Scientist: The target is a DUF4258 domain-containing protein from Gammaproteobacteria: MHISKHAQVRMQQRAISTRTLNILNQYGRKVHDGHKGIIVFLDKKAKDRIRMDLPKQEYLKIERKLDVYCVESDGQIITVGHRYKPVHH

The starting minibinder is: MSKKLSREEIERRILSETIRLAILQFDNQPLSDAEIFEQLKDDIDDALDHFMEKYGVPEEKREEFKRKHAPIFKELIEALEREYRERASR

Computed backbone of the complex, before any changes:
Amino acid sequence: MHISKHAQVRMQQRAISTRTLNILNQYGRKVHDGHKGIIVFLDKKAKDRIRMDLPKQEYLKIERKLDVYCVESDGQIITVGHRYKPVHH
Amino acid sequence: MSKKLSREEIERRILSETIRLAILQFDNQPLSDAEIFEQLKDDIDDALDHFMEKYGVPEEKREEFKRKHAPIFKELIEALEREYRERASR
């Protein structure tokens, strides 16, 4: 997983961890722009699979942080964000 | 063997790849309110910075590039906002 400098800044600003990006990479639905661009996000099926695949204690740590996306180009993550207004915990 | 790209071709690639990502995000994000468009504007800027770096635009010229093409991105954002409002009113 290759994370651009811009994406690293957004991770800090938006409180999105590398663990969350690994989850996006493993479980995310990928939609292509017809060239080399990709948006990745967790749909309902992905969230259900994560819940079944992780130990309960690990899932509880992340379950409220799954409404995220990243954008990739040429295999590099170029930005990351929240799909909805974040809810603080 | 890598091909040497003209200044004009580099410019076209940066713009087109940025616009493609903007449209991709518009089509695949929840369209909840004005906060989504503010995030989209930020994401467009991130993509623009990324592609300027990818295609070797010197750092000292990147703000000039953004100013030169700001009208194109303003028109894009306005068109997407109009489309969002039309979909939300259906």

Where do they meet?

Colleague: Binder helix 1 lies against the target's strand residues V31, I39 and V71 and its D33–H35 loop. Helix 2 faces the target's H6, R10, R14, Y69 and T79. Every structure and outcome here is computed, with nothing measured in an assay.

Scientist: Take Q to I at position 25, L to A at 31 and D to G at 42. Is that step neutral for binding?

Colleague: No, it's predicted to help, and becomes the running best. Binder I25 keeps contact with the target's V71 and adds Y69, plausibly suiting that greasy patch. Binder G42 trades a salt bridge with target R14 for a backbone hydrogen bond to R10, while binder A31 grazes target Y84. No change earns sole credit.

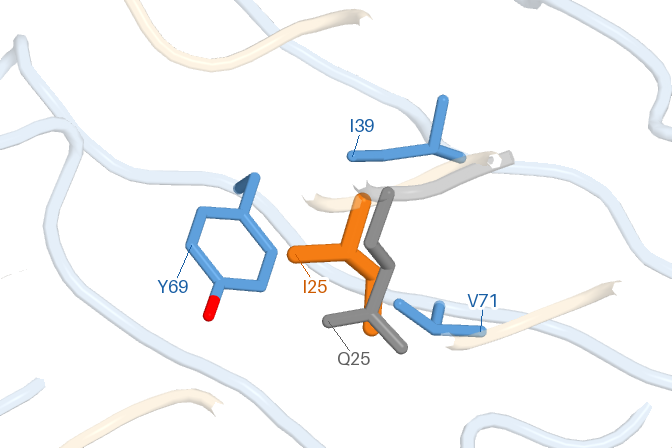
Q to I at 25 beside target I39, Y69 and V71, with the old side chain gray, the new orange and the target blue. Here and below, any dashes link polar atoms that lie close in one sampled model; the description keeps to bonds found in a majority of the models.

Scientist: Imagine the running best with D to R at 43, D to L at 46 and D to Q at 49. How does affinity compare?

Colleague: Far lower in the prediction, with no reliable pose. The binder's D43 and D46 had paired with the target's R14 and R10, so removing both charges and adding an arginine probably spoils that match.

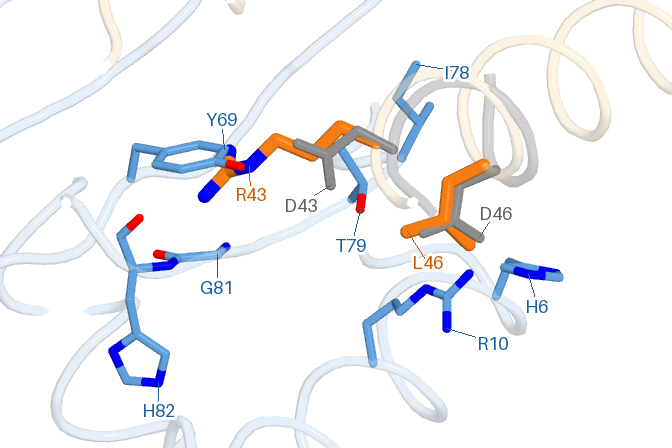
D to R at 43 and D to L at 46, overlaid on the earlier pose near target R10, Y69 and T79.

Scientist: What would you expect from R to K at 20, P to A at 30 and D to V at 46?

Colleague: Much weaker predicted binding. Binder V46 still touches target R10 but has neither the salt bridge nor the hydrogen bond to T79. Binder K20 loses the hydrogen bond to target D33's backbone.

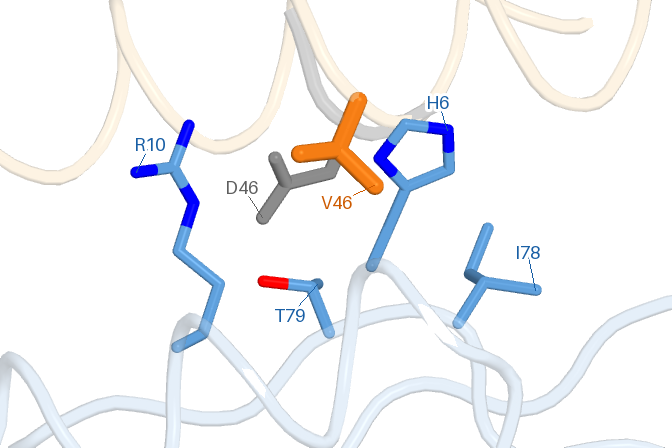
D to V at 46 near target H6, R10 and T79.

Scientist: Are R to K at 20, L to I at 24 and A to I at 47 neutral together?

Colleague: No, they're modelled as detrimental. Binder K20 only brushes the target's loop, and I24 loses the target's V31, H32 and I38, perhaps because isoleucine branches too near the backbone. Binder I47 does settle against target I78.

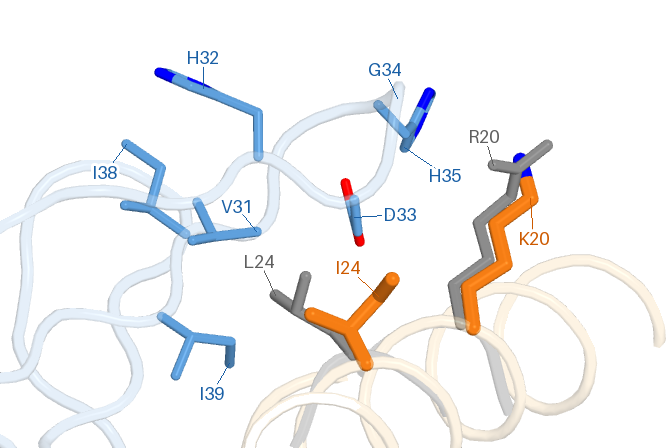
L to I at 24 and R to K at 20 near target V31, D33 and H35.

Scientist: How does affinity compare with R to D at 20, S to D at 32 and H to Y at 50?

Colleague: It's predicted lower. Binder D20 bonds to target H35 instead of D33, and binder E17 loses H35, suggesting competition. Binder Y50 swaps a hydrogen bond with target Q76 for one to S73's backbone.

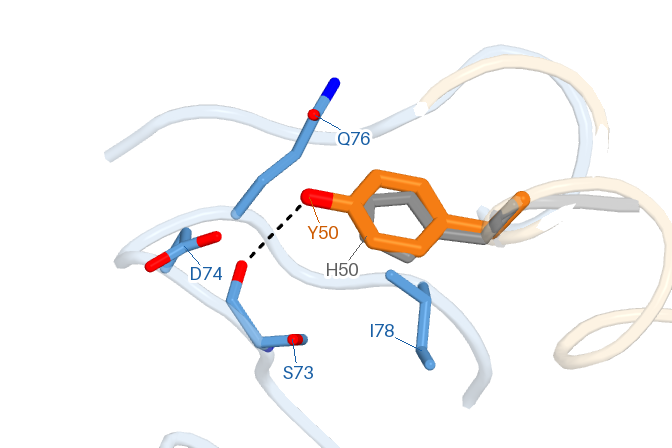
H to Y at 50 near target S73, Q76 and I78.

Scientist: What should follow from L to Q at 21, L to A at 24 and Q to N at 39?

Colleague: Expect far weaker binding; the model finds no convincing placement. The leucines had covered the target's strands, and binder Q39 had bonded to target Y69 and H82's backbone. Asparagine may be too short for that.

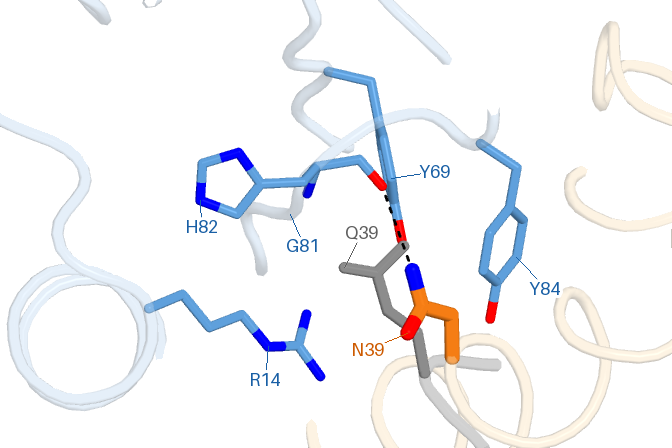
Q to N at 39 near target R14, Y69 and H82.

Scientist: Is it neutral to change L to I at 24, I to E at 25 and K to G at 54?

Colleague: No, the predicted loss is large and the pose uncertain. Binder E25 would put charge where isoleucine met the target's Y69 and V71, and G54 cannot keep lysine's salt bridge to target D74.

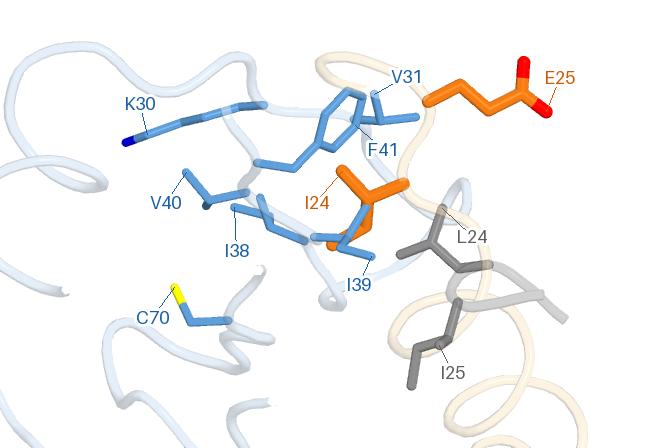
L to I at 24 and I to E at 25, overlaid on the earlier pose near target V31, I39 and F41.

Scientist: Picture L to R at 21, Q to M at 39 and D to H at 46. Where does affinity land?

Colleague: Far below the running best, by prediction, without a dependable pose. Binder R21 brings charge toward target V71, M39 lacks glutamine's hydrogen-bonding amide, and H46 offers target R10 no negative charge. Any could contribute.

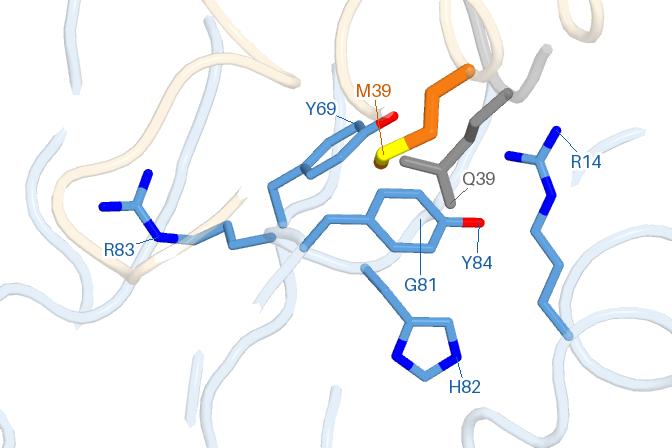
Q to M at 39, overlaid on the earlier pose near target Y69, G81 and H82.

Scientist: What about G to E at 42, D to N at 49 and F to Y at 51?

Colleague: Expect roughly unchanged binding, so the running best stays. Binder E42 restores a salt bridge to target R14 and Y51 hydrogen-bonds to target S73, while N49 drops the hydrogen bond to target H6. Extra polar contacts needn't bring a net gain.

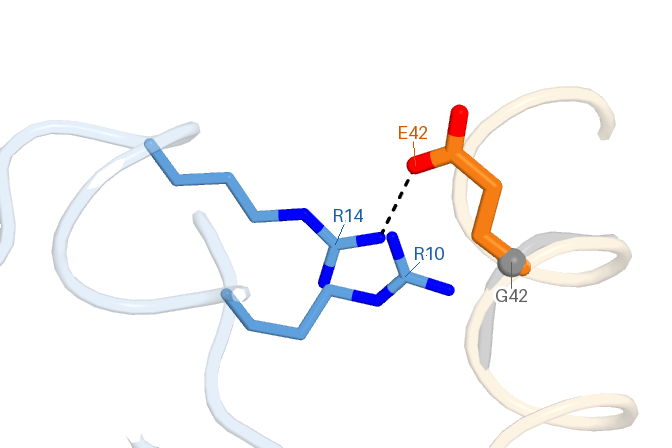
G to E at 42 beside target R10 and R14.

Scientist: Would L to F at 21, D to N at 43 and D to G at 45 be neutral?

Colleague: No, predicted binding falls. Binder N43 keeps hydrogen bonds to the target's Y69 and T79, but its salt bridge with R14 becomes a hydrogen bond. Binder F21 shifts from target G37 toward I78 and T79, and binder R20 loses target D33, perhaps displaced by that bulk.

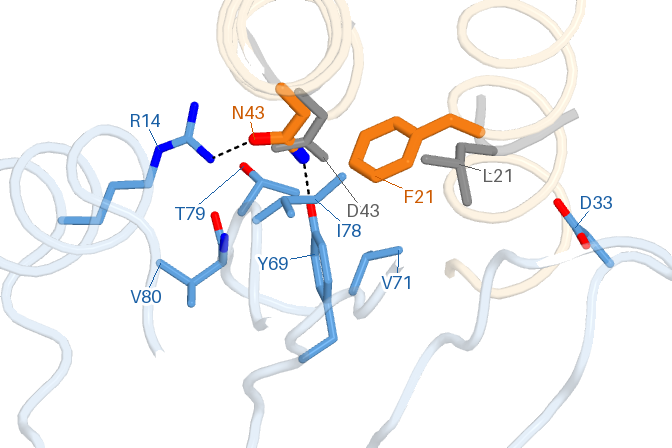
D to N at 43 and L to F at 21 near target R14, V71 and T79.

Scientist: Suppose A to K at 47, F to M at 51 and K to E at 54. How does affinity compare?

Colleague: It's computed to be much lower. Binder K47 gains a hydrogen bond to target S73, but M51 and E54 make no lasting contact. Reversing the charge that paired with target D74 is a likely culprit.

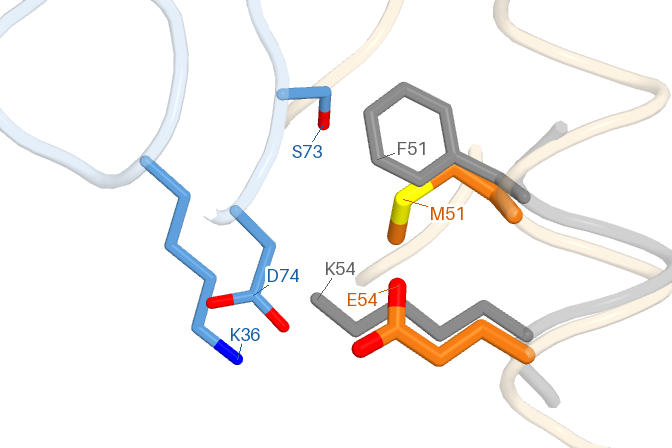
K to E at 54 and F to M at 51 near target K36, S73 and D74.

Scientist: What do you expect of I to V at 25, S to A at 32 and G to F at 42?

Colleague: Weaker binding, the model says. The smaller binder V25 keeps target Y69 but misses V71, so reach may matter. Binder F42 rests against target R10 without glycine's backbone hydrogen bond.

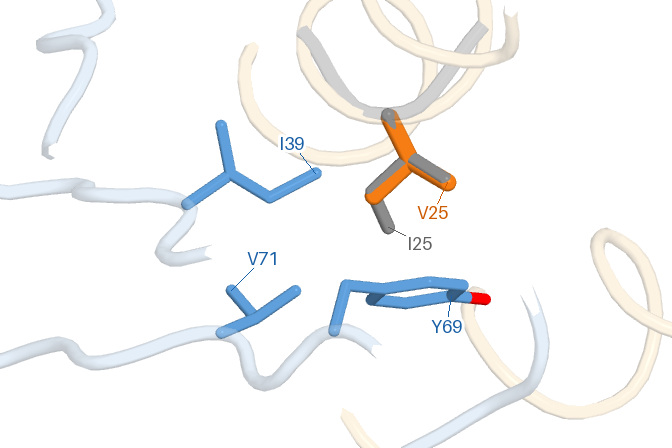
I to V at 25 near target I39, Y69 and V71.

Scientist: Are R to T at 20, D to H at 46 and H to S at 50 neutral?

Colleague: No, they're predicted to be very harmful, leaving no trustworthy pose. Beyond losing the charge facing target R10, the binder's shorter T20 and S50 probably cannot reach the target's D33 and Q76.

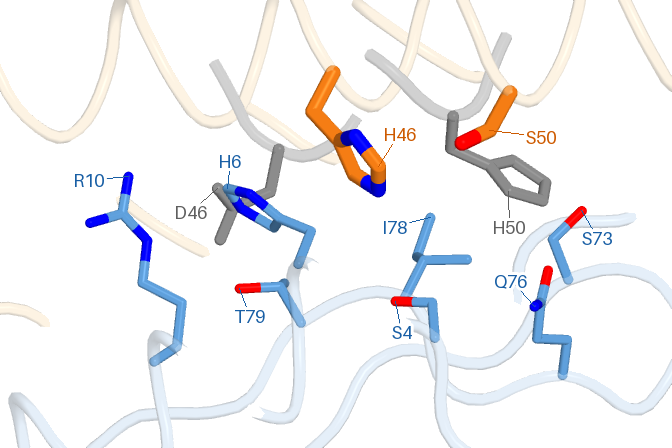
D to H at 46 and H to S at 50 near target R10, Q76 and T79.

Scientist: Imagine E to R at 17, D to K at 43 and D to E at 46. What happens to affinity?

Colleague: Predicted affinity drops steeply, with no settled pose. Binder K43 would face the like-charged target R14, and R17 replaces target H35's partner. Binder E46 keeps its charge, but whether the longer acid fits remains unknown.

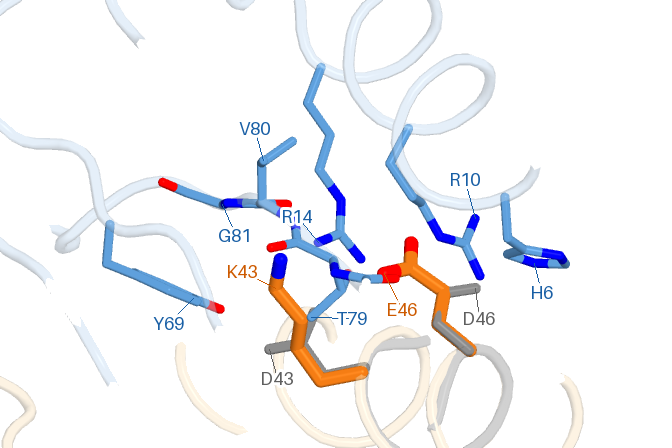
D to K at 43 and D to E at 46, overlaid on the earlier pose near target R10, R14 and T79.

Scientist: And with R to Q at 20, L to M at 21 and D to I at 46?

Colleague: Expect much weaker binding. Binder I46 touches the target's H6, R10 and T79 as aspartate did, but without its polar bonds. Binder Q20 hardly meets the target's loop, and M21 exchanges target G37 for I78.

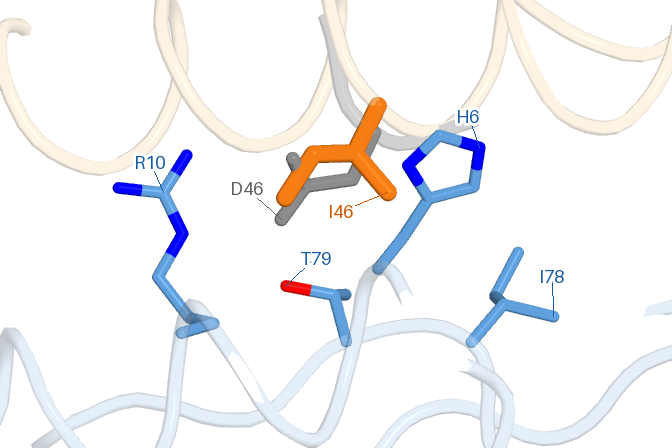
D to I at 46 near target H6, R10 and T79.

Scientist: Is a step with P to Y at 30, E to I at 35 and D to L at 46 neutral?

Colleague: No, it's predicted to be far worse. Binder Y30 makes new hydrogen bonds to the target's K47, D67 and R83, and I35 leans on target Y84. Those apparently cannot offset binder L46 losing the bonds to target R10 and T79.

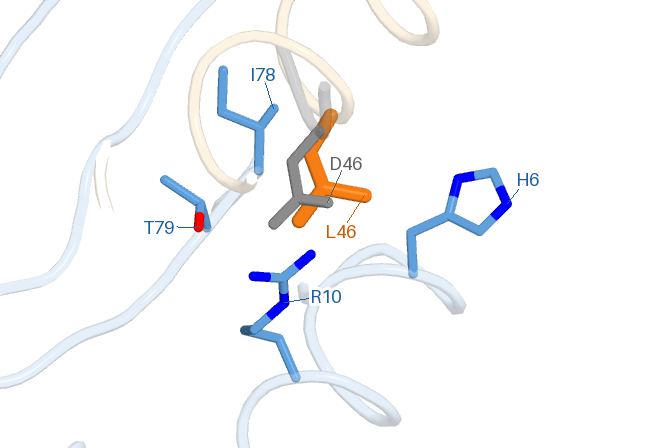
D to L at 46 near target H6, R10 and T79.

Scientist: How would affinity compare given A to E at 31, E to K at 35 and D to F at 46?

Colleague: Far lower, as modelled. The binder's E31 and K35 touch the target's P86 and Y84, but F46 loses target T79 and the salt bridge to R10. Bulk seems no substitute for the acid.

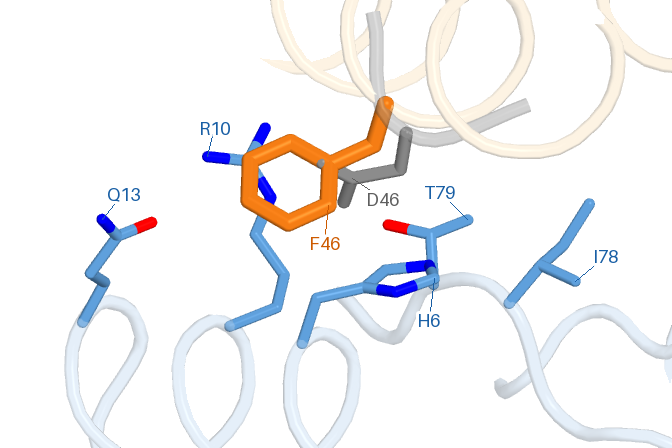
D to F at 46 near target H6, R10 and T79.

Scientist: What would you expect from E to P at 35, D to N at 49 and F to M at 51?

Colleague: Stronger predicted binding, making this the running best. The binder's P35 has no stable contact, N49 touches target H6 without a hydrogen bond, and M51 only skims target S73. Binder A34 now meets target Y84, and binder H50 lies against target Q76. Proline might stiffen the loop, but the contacts don't explain the gain.

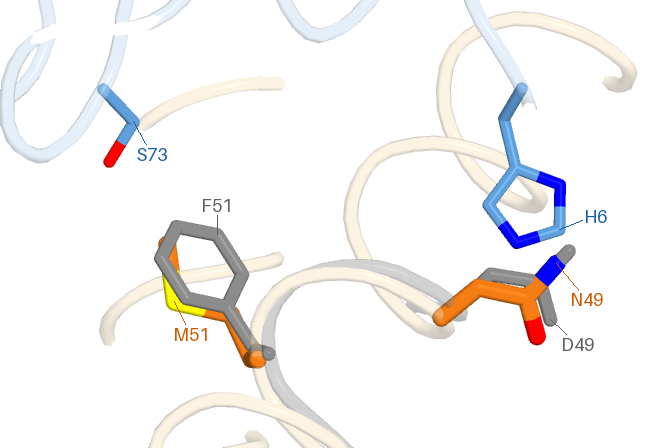
D to N at 49 and F to M at 51 near target H6 and S73.

Scientist: Which design is best overall?

Colleague: That one, predicted to bind far better than the start. It carries I25, A31, P35, G42, N49 and M51: MSKKLSREEIERRILSETIRLAILIFDNQPASDAPIFEQLKGDIDDALNHMMEKYGVPEEKREEFKRKHAPIFKELIEALEREYRERASR

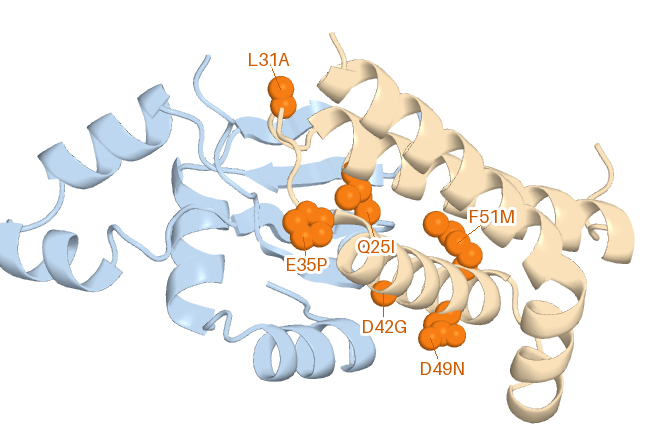
The final complex, target pale blue and binder pale orange, with side chains that differ from the start as orange spheres.

Scientist: So what does this target want?

Colleague: The predictions favor aspartates at binder positions 43 and 46, pairing with the target's R14 and R10 and hydrogen-bonding to T79. Every step replacing D46 fares far worse, though always alongside other changes. They also favor hydrophobic binder L21, L24 and I25 over the target's strands, with Q39 bonding to target Y69 and H82. At the edges, keep binder E17 and R20 for target H35 and D33, and binder H50 and K54 near target D74. Binder positions 42, 49 and 51 look more forgiving. Avoid positive or greasy replacements for the two aspartates, charged or smaller residues in the hydrophobic patch, and an acid facing target D74.